# A nanobody against a DUF427 domain-containing protein

The target was a bacterial DUF427 domain-containing protein: MTQHDSGSRPVHIPTAEYPITVTPTGRHVTVRVGGEVVAETDHALTLQEADRPAVQYIPMDDVNGELLSRTTTSSYCPFKGDAAYYTVTTAAGQTVADVIWTYEQPFPAVAAIAGHIAFYPDKADISVGQD

The starting nanobody, numbered sequentially along its chain, was: QVQLVESGGGLVQPGGSLRLSCAASGFTDDIYQYAWFRQAPGKEREGVSWLRVRSGGTTYVDSVKDRFTISRHNANNTVYLQMNMLKPEDTAIYYCAARRGRFFGRSAEKYDYWGQGTQVTVSS

Predicted complex (target, then binder):
Amino acid sequence: MTQHDSGSRPVHIPTAEYPITVTPTGRHVTVRVGGEVVAETDHALTLQEADRPAVQYIPMDDVNGELLSRTTTSSYCPFKGDAAYYTVTTAAGQTVADVIWTYEQPFPAVAAIAGHIAFYPDKADISVGQD
Amino acid sequence: QVQLVESGGGLVQPGGSLRLSCAASGFTDDIYQYAWFRQAPGKEREGVSWLRVRSGGTTYVDSVKDRFTISRHNANNTVYLQMNMLKPEDTAIYYCAARRGRFFGRSAEKYDYWGQGTQVTVSS
Repeated sequence: MTQHDSGSRPVHIPTAEYPITVTPTGRHVTVRVGGEVVAETDHALTLQEADRPAVQYIPMDDVNGELLSRTTTSSYCPFKGDAAYYTVTTAAGQTVADVIWTYEQPFPAVAAIAGHIAFYPDKADISVGQD
Repeated sequence: QVQLVESGGGLVQPGGSLRLSCAASGFTDDIYQYAWFRQAPGKEREGVSWLRVRSGGTTYVDSVKDRFTISRHNANNTVYLQMNMLKPEDTAIYYCAARRGRFFGRSAEKYDYWGQGTQVTVSS
């Protein structure tokens, strides 16, 4: 982008017809990429957006940052804001591109996910509350 | 800028206890982790325990697990390492370190601020 953005991107607020909730998961969450544990926490948040699959948001300080590289990929969600992305490289050298997203400055309706990241479930193995 | 000052080292018999203190001063608002590292003579510096500021979560290397406890006292911004059941293998200079990175970092090169160290000697 070589010009100033007009700042006129749509911003949506959740409604009764399209709700978004963020609540403590209340269970242990472990995330593996290429068989390697990348995150492990008792403090995850569950984001439920309408009828979409629930998403686990994991506190950044429970994620192994030595395996992560921030990329130039970005996206925009009218409910949540701008997303930034991270690639995981395992100790064995396997690279899984843009497997992690985060909203560094989330919109007020989802402010609780600040300081948290999420993993794509088709690129990572996410375990919630194992017996 | 952050300054870290360790204290509490000394000479102790095997099986004894020591409590190390690390007073943190300066602008600490962006510190997300504190850690204790140690370096024995002729060895590389190694991590001992880590404390996550936001969650309060702690991590220990296996060799000190159940003997050492890391903690932080918010009011005086001091990090402690309680060391029990000390062994000759625990002899080292102990360093307090602080990290600004939002993600968890275990390795010494990930730490931004370091104390000057305090000597712990466990000798029969």

All structures, and all judgments of whether a mutation strengthened, weakened or preserved binding, were computed rather than measured.

## The CDR3 phenylalanine at 103

The first mutant carried F103W, in the binder's CDR3. The original phenylalanine lay in a largely hydrophobic pocket formed by target residues M60, V63, G65, L68, Y86 and I117. When modeled, the mutation appeared to impair binding severely. The mutant could not be placed reliably on the target, perhaps because the double ring of tryptophan was too large for the pocket.

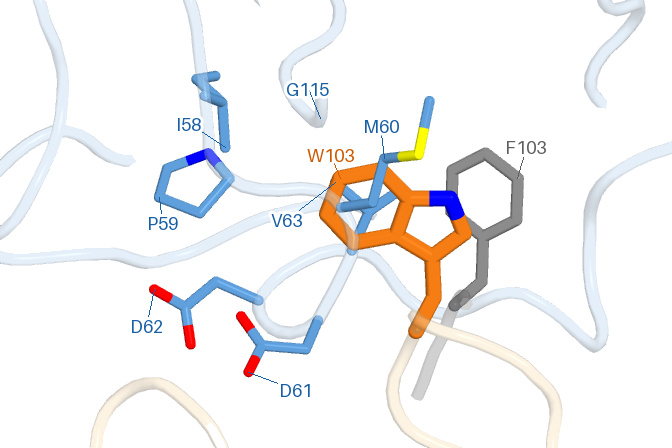
F103W laid onto the earlier design's pose, with the old side chain in gray, the new one in orange and target residues, including M60, D61 and V63, in blue. In every panel, a dashed line is a polar contact in that particular model; only those that persist from model to model count as bonds in the text.

## CDR2 and the target's D61 and D62

The next mutant combined S55R in CDR2 with R106K in CDR3. Binder S55 only grazed target H43, D61 and D62, while the backbone of R106 hydrogen-bonded to target E66. The predicted outcome was a gain of affinity, and the pair entered the running best.

R55 rested against target H43 and P59, and K106 kept the backbone bond, although binder R102 lost its backbone hydrogen bond to target D61. The longer reach at 55 seemed the likelier source of the gain, but the mutations were not separated here.

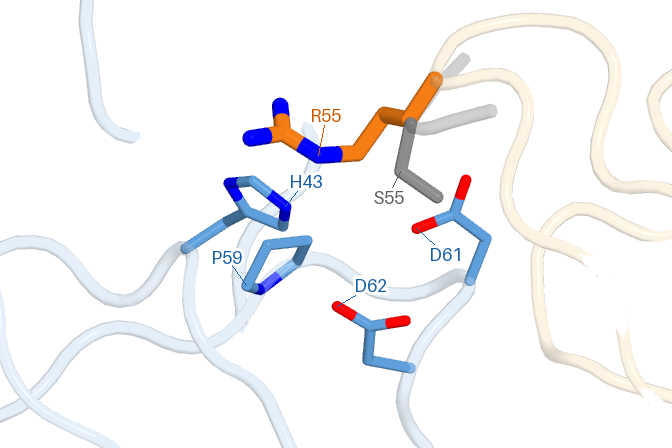
S55R beside target H43, P59, D61 and D62.

R54S shortened a neighboring binder arginine that made only glancing contact with target D61. This mutant was predicted to outperform the running best and took its place. S54 formed a hydrogen bond to D61, suggesting that a short, well-placed hydroxyl served better than a flexible, charged side chain that hardly engaged the aspartate.

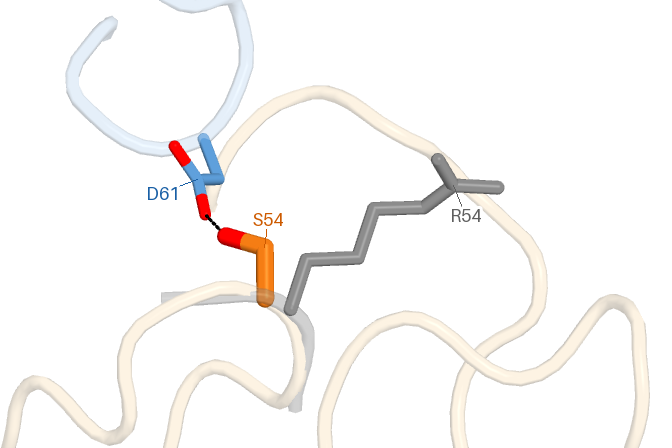
R54S beside target D61.

R55S restored the binder's original serine at 55. In the running best, R55 lay against target H43 and P59 and by now also formed salt bridges with D61 and D62. The mutant was expected to bind less tightly, so arginine stayed.

S55 hydrogen-bonded to target D62 and, through its backbone, to H43 and D61, while binder S54 added a backbone bond to D61. These bonds apparently could not replace the arginine's combination of packing and charge.

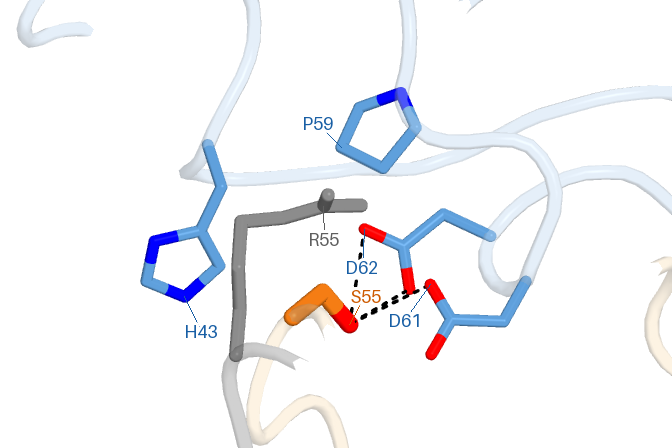
R55S, with the old binder laid onto the new pose, near target H43, P59, D61 and D62.

## The hydrophobic pocket and its polar surroundings

F103L put a branched aliphatic side chain in place of the binder ring that occupied the target pocket. In the model, it appeared to weaken binding greatly. Leucine still touched target M60, V63, L68 and Y86 but no longer reached G65 or I117, and binder R52 lost its salt bridge with target D62. Hydrophobicity alone seemed insufficient without the size and shape to fill the site.

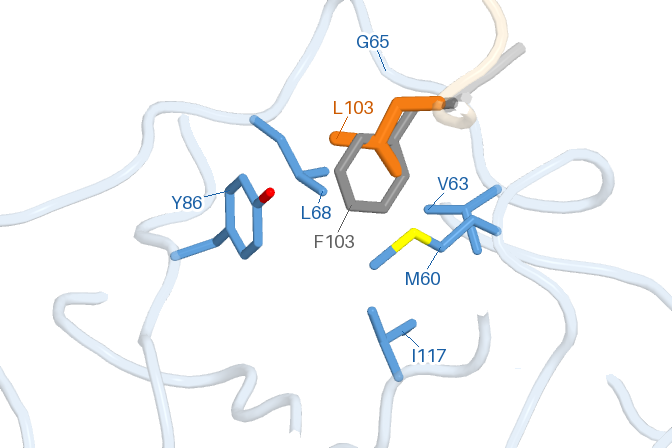
F103L among target M60, V63, G65, L68, Y86 and I117.

R55Q removed the charge from the binder residue that paired with target D61 and D62 and leaned on H43 and P59. The prediction was a loss of affinity. Glutamine retained only the contact with H43. Binder S54 gained a backbone bond to target D61, while binder R52 lost its bond to that residue's backbone. A neutral amide was presumably a poor partner for the adjacent carboxylates.

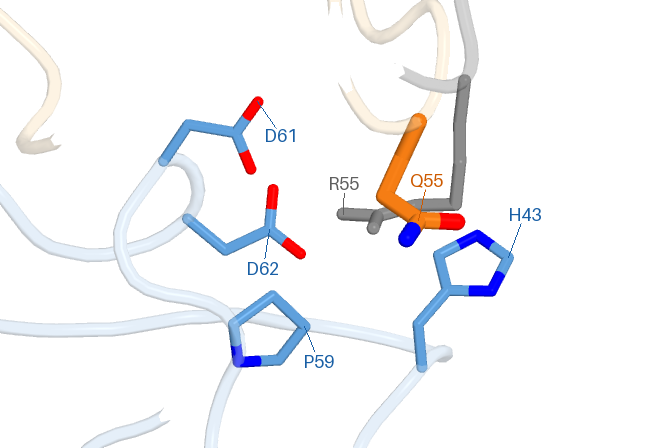
R55Q near target H43, P59, D61 and D62.

F104R changed a binder residue whose main chain hydrogen-bonded to the main chain of target V63 and G65. The mutant fell short of the running best in predicted binding. Both bonds survived, so the contacts did not explain the loss. The phenyl ring may have helped shape the loop.

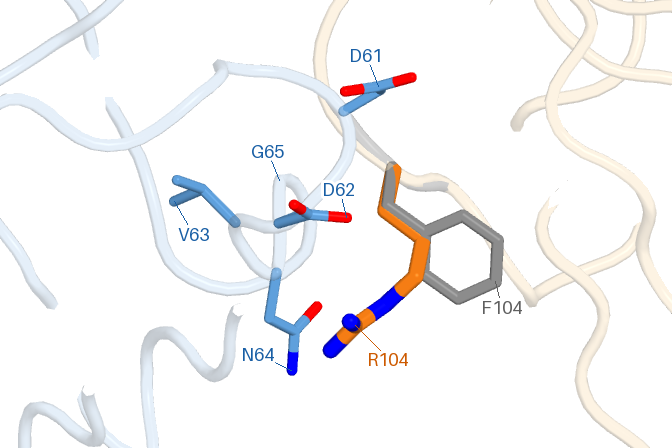
F104R alongside the target segment from D61 to G65.

R52N shortened a CDR2 arginine that lay against target D61, hydrogen-bonded to its backbone and formed a salt bridge with D62. This mutant was computed to bind far less tightly than the running best. Asparagine still touched and hydrogen-bonded to D61, but the salt bridge was gone. The acidic patch probably favored both the length and the charge of arginine.

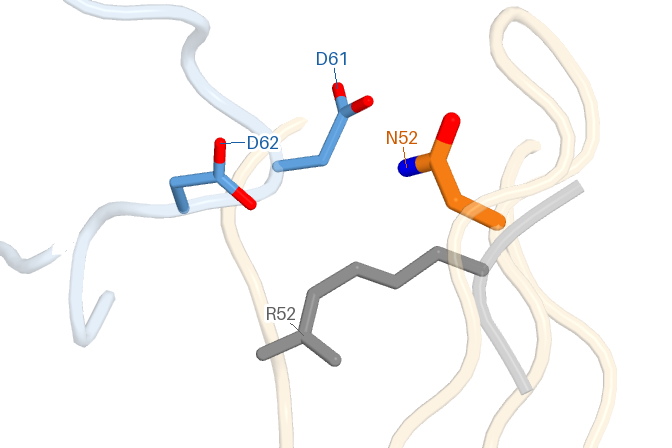
R52N beside target D61 and D62.

F103Y added a hydroxyl to the binder ring seated in the hydrophobic pocket. As modeled, this small addition appeared to harm binding severely. Tyrosine kept the pocket contacts except that with target G65, and it hydrogen-bonded to target Y86. The new bond likely failed to repay the cost of stripping water from the hydroxyl and making room for it.

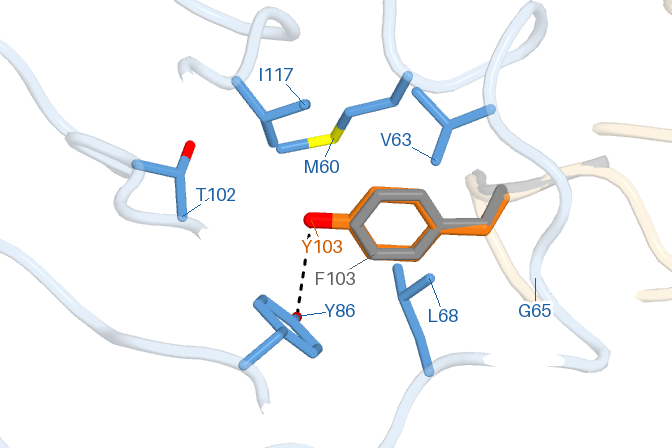
F103Y among target residues including M60, V63, G65, L68, Y86 and I117.

## CDR3 at E66 and in the pocket

S107Y replaced a binder serine that hydrogen-bonded to target E66 through both its backbone and its side chain. The predicted result was a large loss of affinity. Tyrosine kept the backbone bond and lay against E66, but the side-chain bond disappeared. Its hydroxyl was probably too far from the main chain to grip the same glutamate.

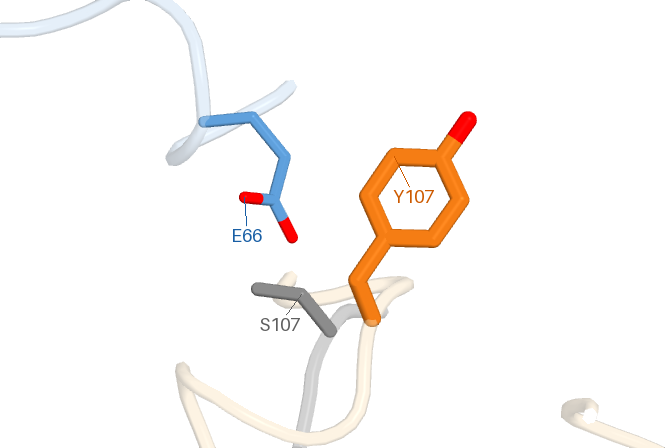
S107Y beside target E66.

F103G removed the binder side chain that spanned the pocket between target M60, L68, Y86 and their neighbors. The mutant was predicted to underperform the running best by a wide margin. No dependable bound arrangement emerged. Glycine would be expected to leave the pocket empty and might also loosen the loop.

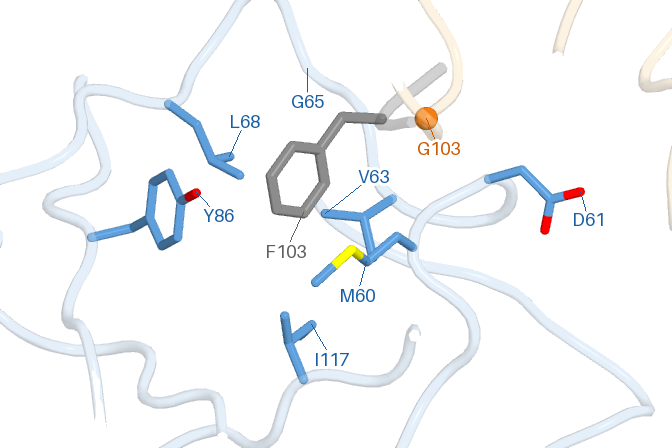
F103G laid onto the earlier design's pose, with target residues including M60, V63, L68, Y86 and I117.

Another mutant paired F103L with S107G, altering both the binder's ring in the pocket and its hydroxyl at target E66. It was expected to bind far more weakly than the running best, and its position on the target was uncertain. Since F103L alone had already caused a large predicted loss, the effect of glycine at 107 could not be judged.

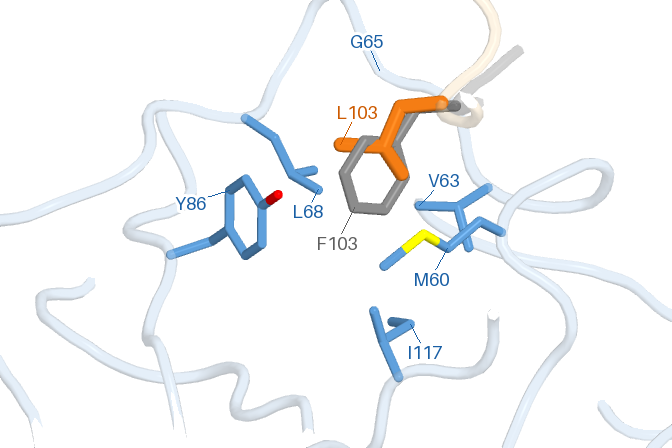
F103L in the double mutant, with target M60, V63, G65, L68, Y86 and I117.

## The acidic contacts and CDR1

R55M was combined with S107H. Binder R55 had contacted target H43 and P59 and paired with D61 and D62, while S107 had hydrogen-bonded to target E66. Modeled together, the mutations appeared to impair binding greatly.

Methionine preserved the packing but not the salt bridges. Histidine kept the backbone and side-chain bonds to E66 and also pressed against it, and binder S54 gained a backbone bond to target D61. Loss of charge fitted the other results at 55, though bulk at 107 may also have mattered, and neither mutation could be singled out.

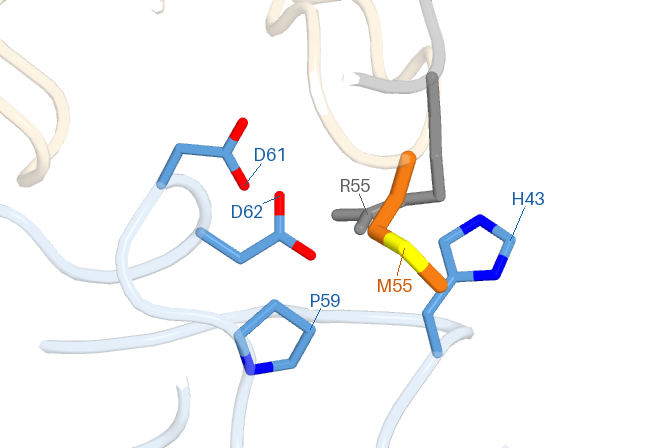
R55M in the double mutant, near target H43, P59, D61 and D62.

Y34M changed a residue in the binder's CDR1 that had no persistent contact with the target. The computed outcome was a loss of affinity. Methionine made no lasting contact either, so the interface offered no explanation. The tyrosine may have supported the binding loops from within the nanobody.

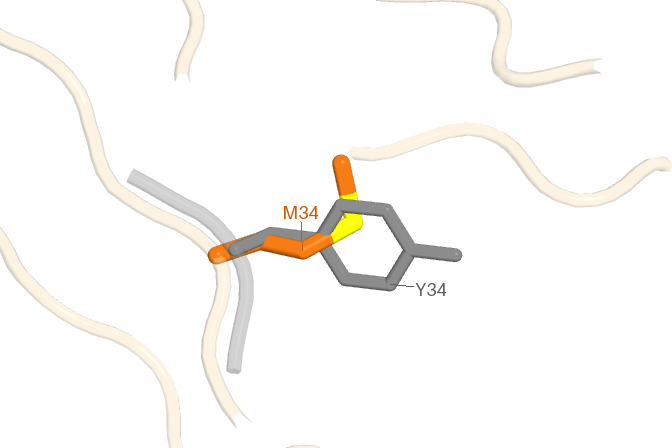
Y34M, with no target residue close enough to be drawn.

## Across the CDR3 and CDR2 surface

F103M exchanged the binder's rigid ring in the target pocket for a flexible hydrophobic chain. This mutant trailed far behind the running best in predicted binding. Like leucine, methionine reached target M60, V63, L68 and Y86 but missed G65 and I117. The repeated pattern suggested that the pocket favored the broad, flat shape of a phenyl ring.

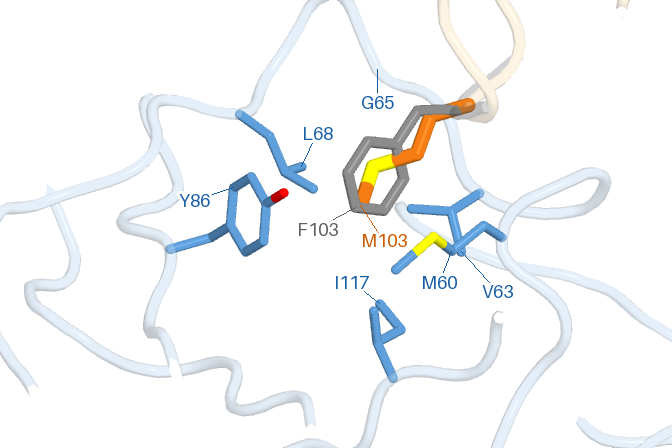
F103M among target M60, V63, G65, L68, Y86 and I117.

G105A added a methyl group to a binder glycine that only brushed target E66. The mutant was predicted to bind more tightly and became the running best. Alanine nestled against E66, adding contact with little extra bulk. It may also have restricted the loop's motion, lowering the cost of adopting the bound shape.

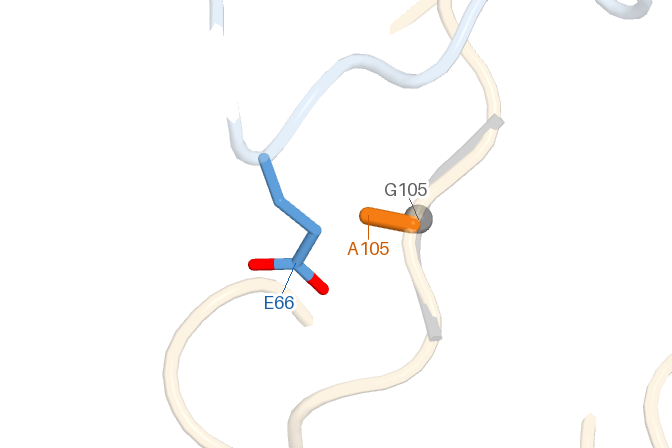
G105A beside target E66.

R52N and R102N were then introduced together. In the new running best, binder R52 lay against target D61 and bonded to its backbone. Binder R102 touched target M60 and once more shared a main-chain hydrogen bond with D61. In the model, the pair appeared to weaken binding drastically.

No trustworthy placement was found, so new contacts could not be assigned. The earlier result with R52N suggested that it could account for much of the loss, leaving the role of R102N unresolved.

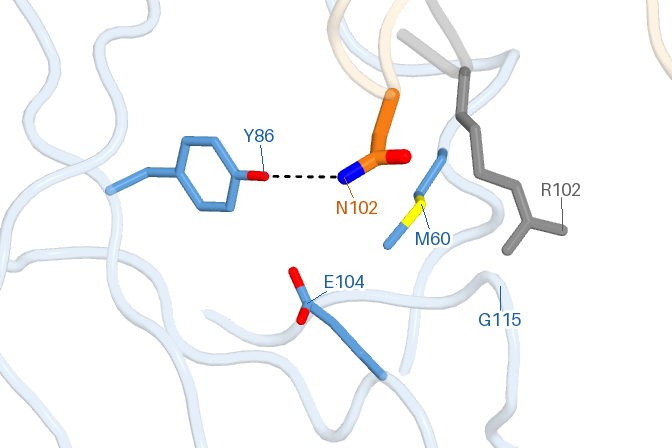
R102N in the double mutant, with target M60, Y86, E104 and G115.

R55S was tried again, now alongside A105, removing the binder arginine that contacted target H43 and P59 and formed salt bridges with D61 and D62. The predicted outcome was again a loss of affinity. S55 made only a backbone hydrogen bond to target D61. Binder S54 traded its side-chain bond to D61 for a backbone one, and binder R52 lost its bond to the D61 backbone. Serine again seemed to lack the reach and charge that suited this patch.

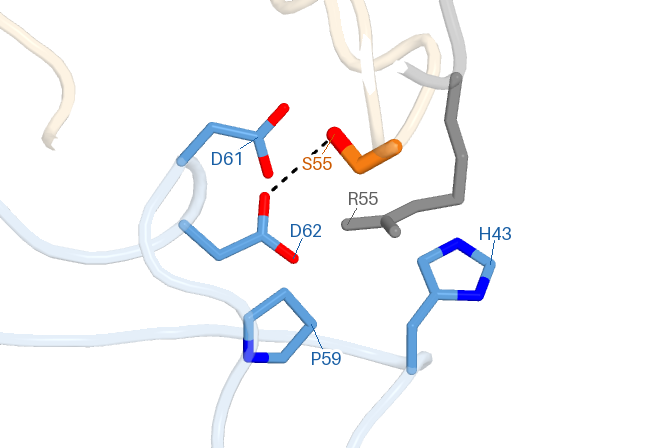
R55S in the A105 binder, near target H43, P59, D61 and D62.

## The interface as a whole

The best design overall carried R54S, S55R, G105A and R106K. It had a confidently modeled interface and was predicted to bind far better than the starting nanobody.

Its sequence was: QVQLVESGGGLVQPGGSLRLSCAASGFTDDIYQYAWFRQAPGKEREGVSWLRVSRGGTTYVDSVKDRFTISRHNANNTVYLQMNMLKPEDTAIYYCAARRGRFFAKSAEKYDYWGQGTQVTVSS

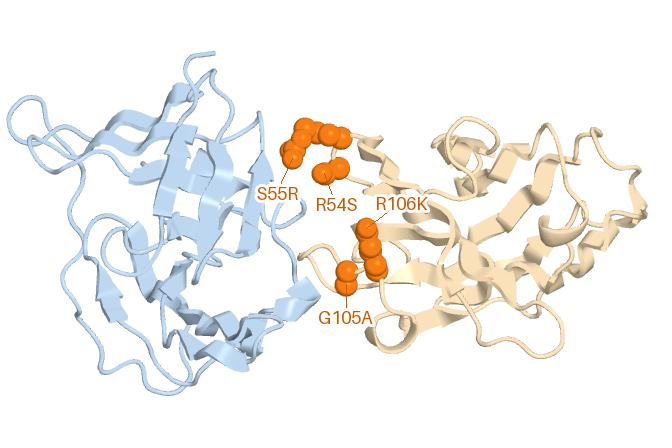
The whole final complex, with the target in pale blue, the binder in pale orange and the side chains that differ from the start as orange spheres.

The predictions most consistently favored phenylalanine at binder position 103, in the pocket of target M60, V63, G65, L68, Y86 and I117. Larger, smaller, aliphatic and hydroxyl-bearing replacements all fared far worse. Beside it, the backbone of binder F104 paired with target V63 and G65, and phenylalanine was preferred there to arginine.

At target D61 and D62, the predictions favored arginines at binder positions 52 and 55, with a small hydrogen-bonding serine at 54. Positive charge seemed useful only where the side chain also fitted against the surface. Around target E66, they favored alanine over glycine at binder position 105 and serine at 107, with the backbone of residue 106 supplying a further hydrogen bond.

By these predictions, the changes to avoid were reshaping the binder's ring at 103, neutralizing 52 or 55, placing a bulky ring at 107, and replacing Y34 merely because it made no lasting contact with the target.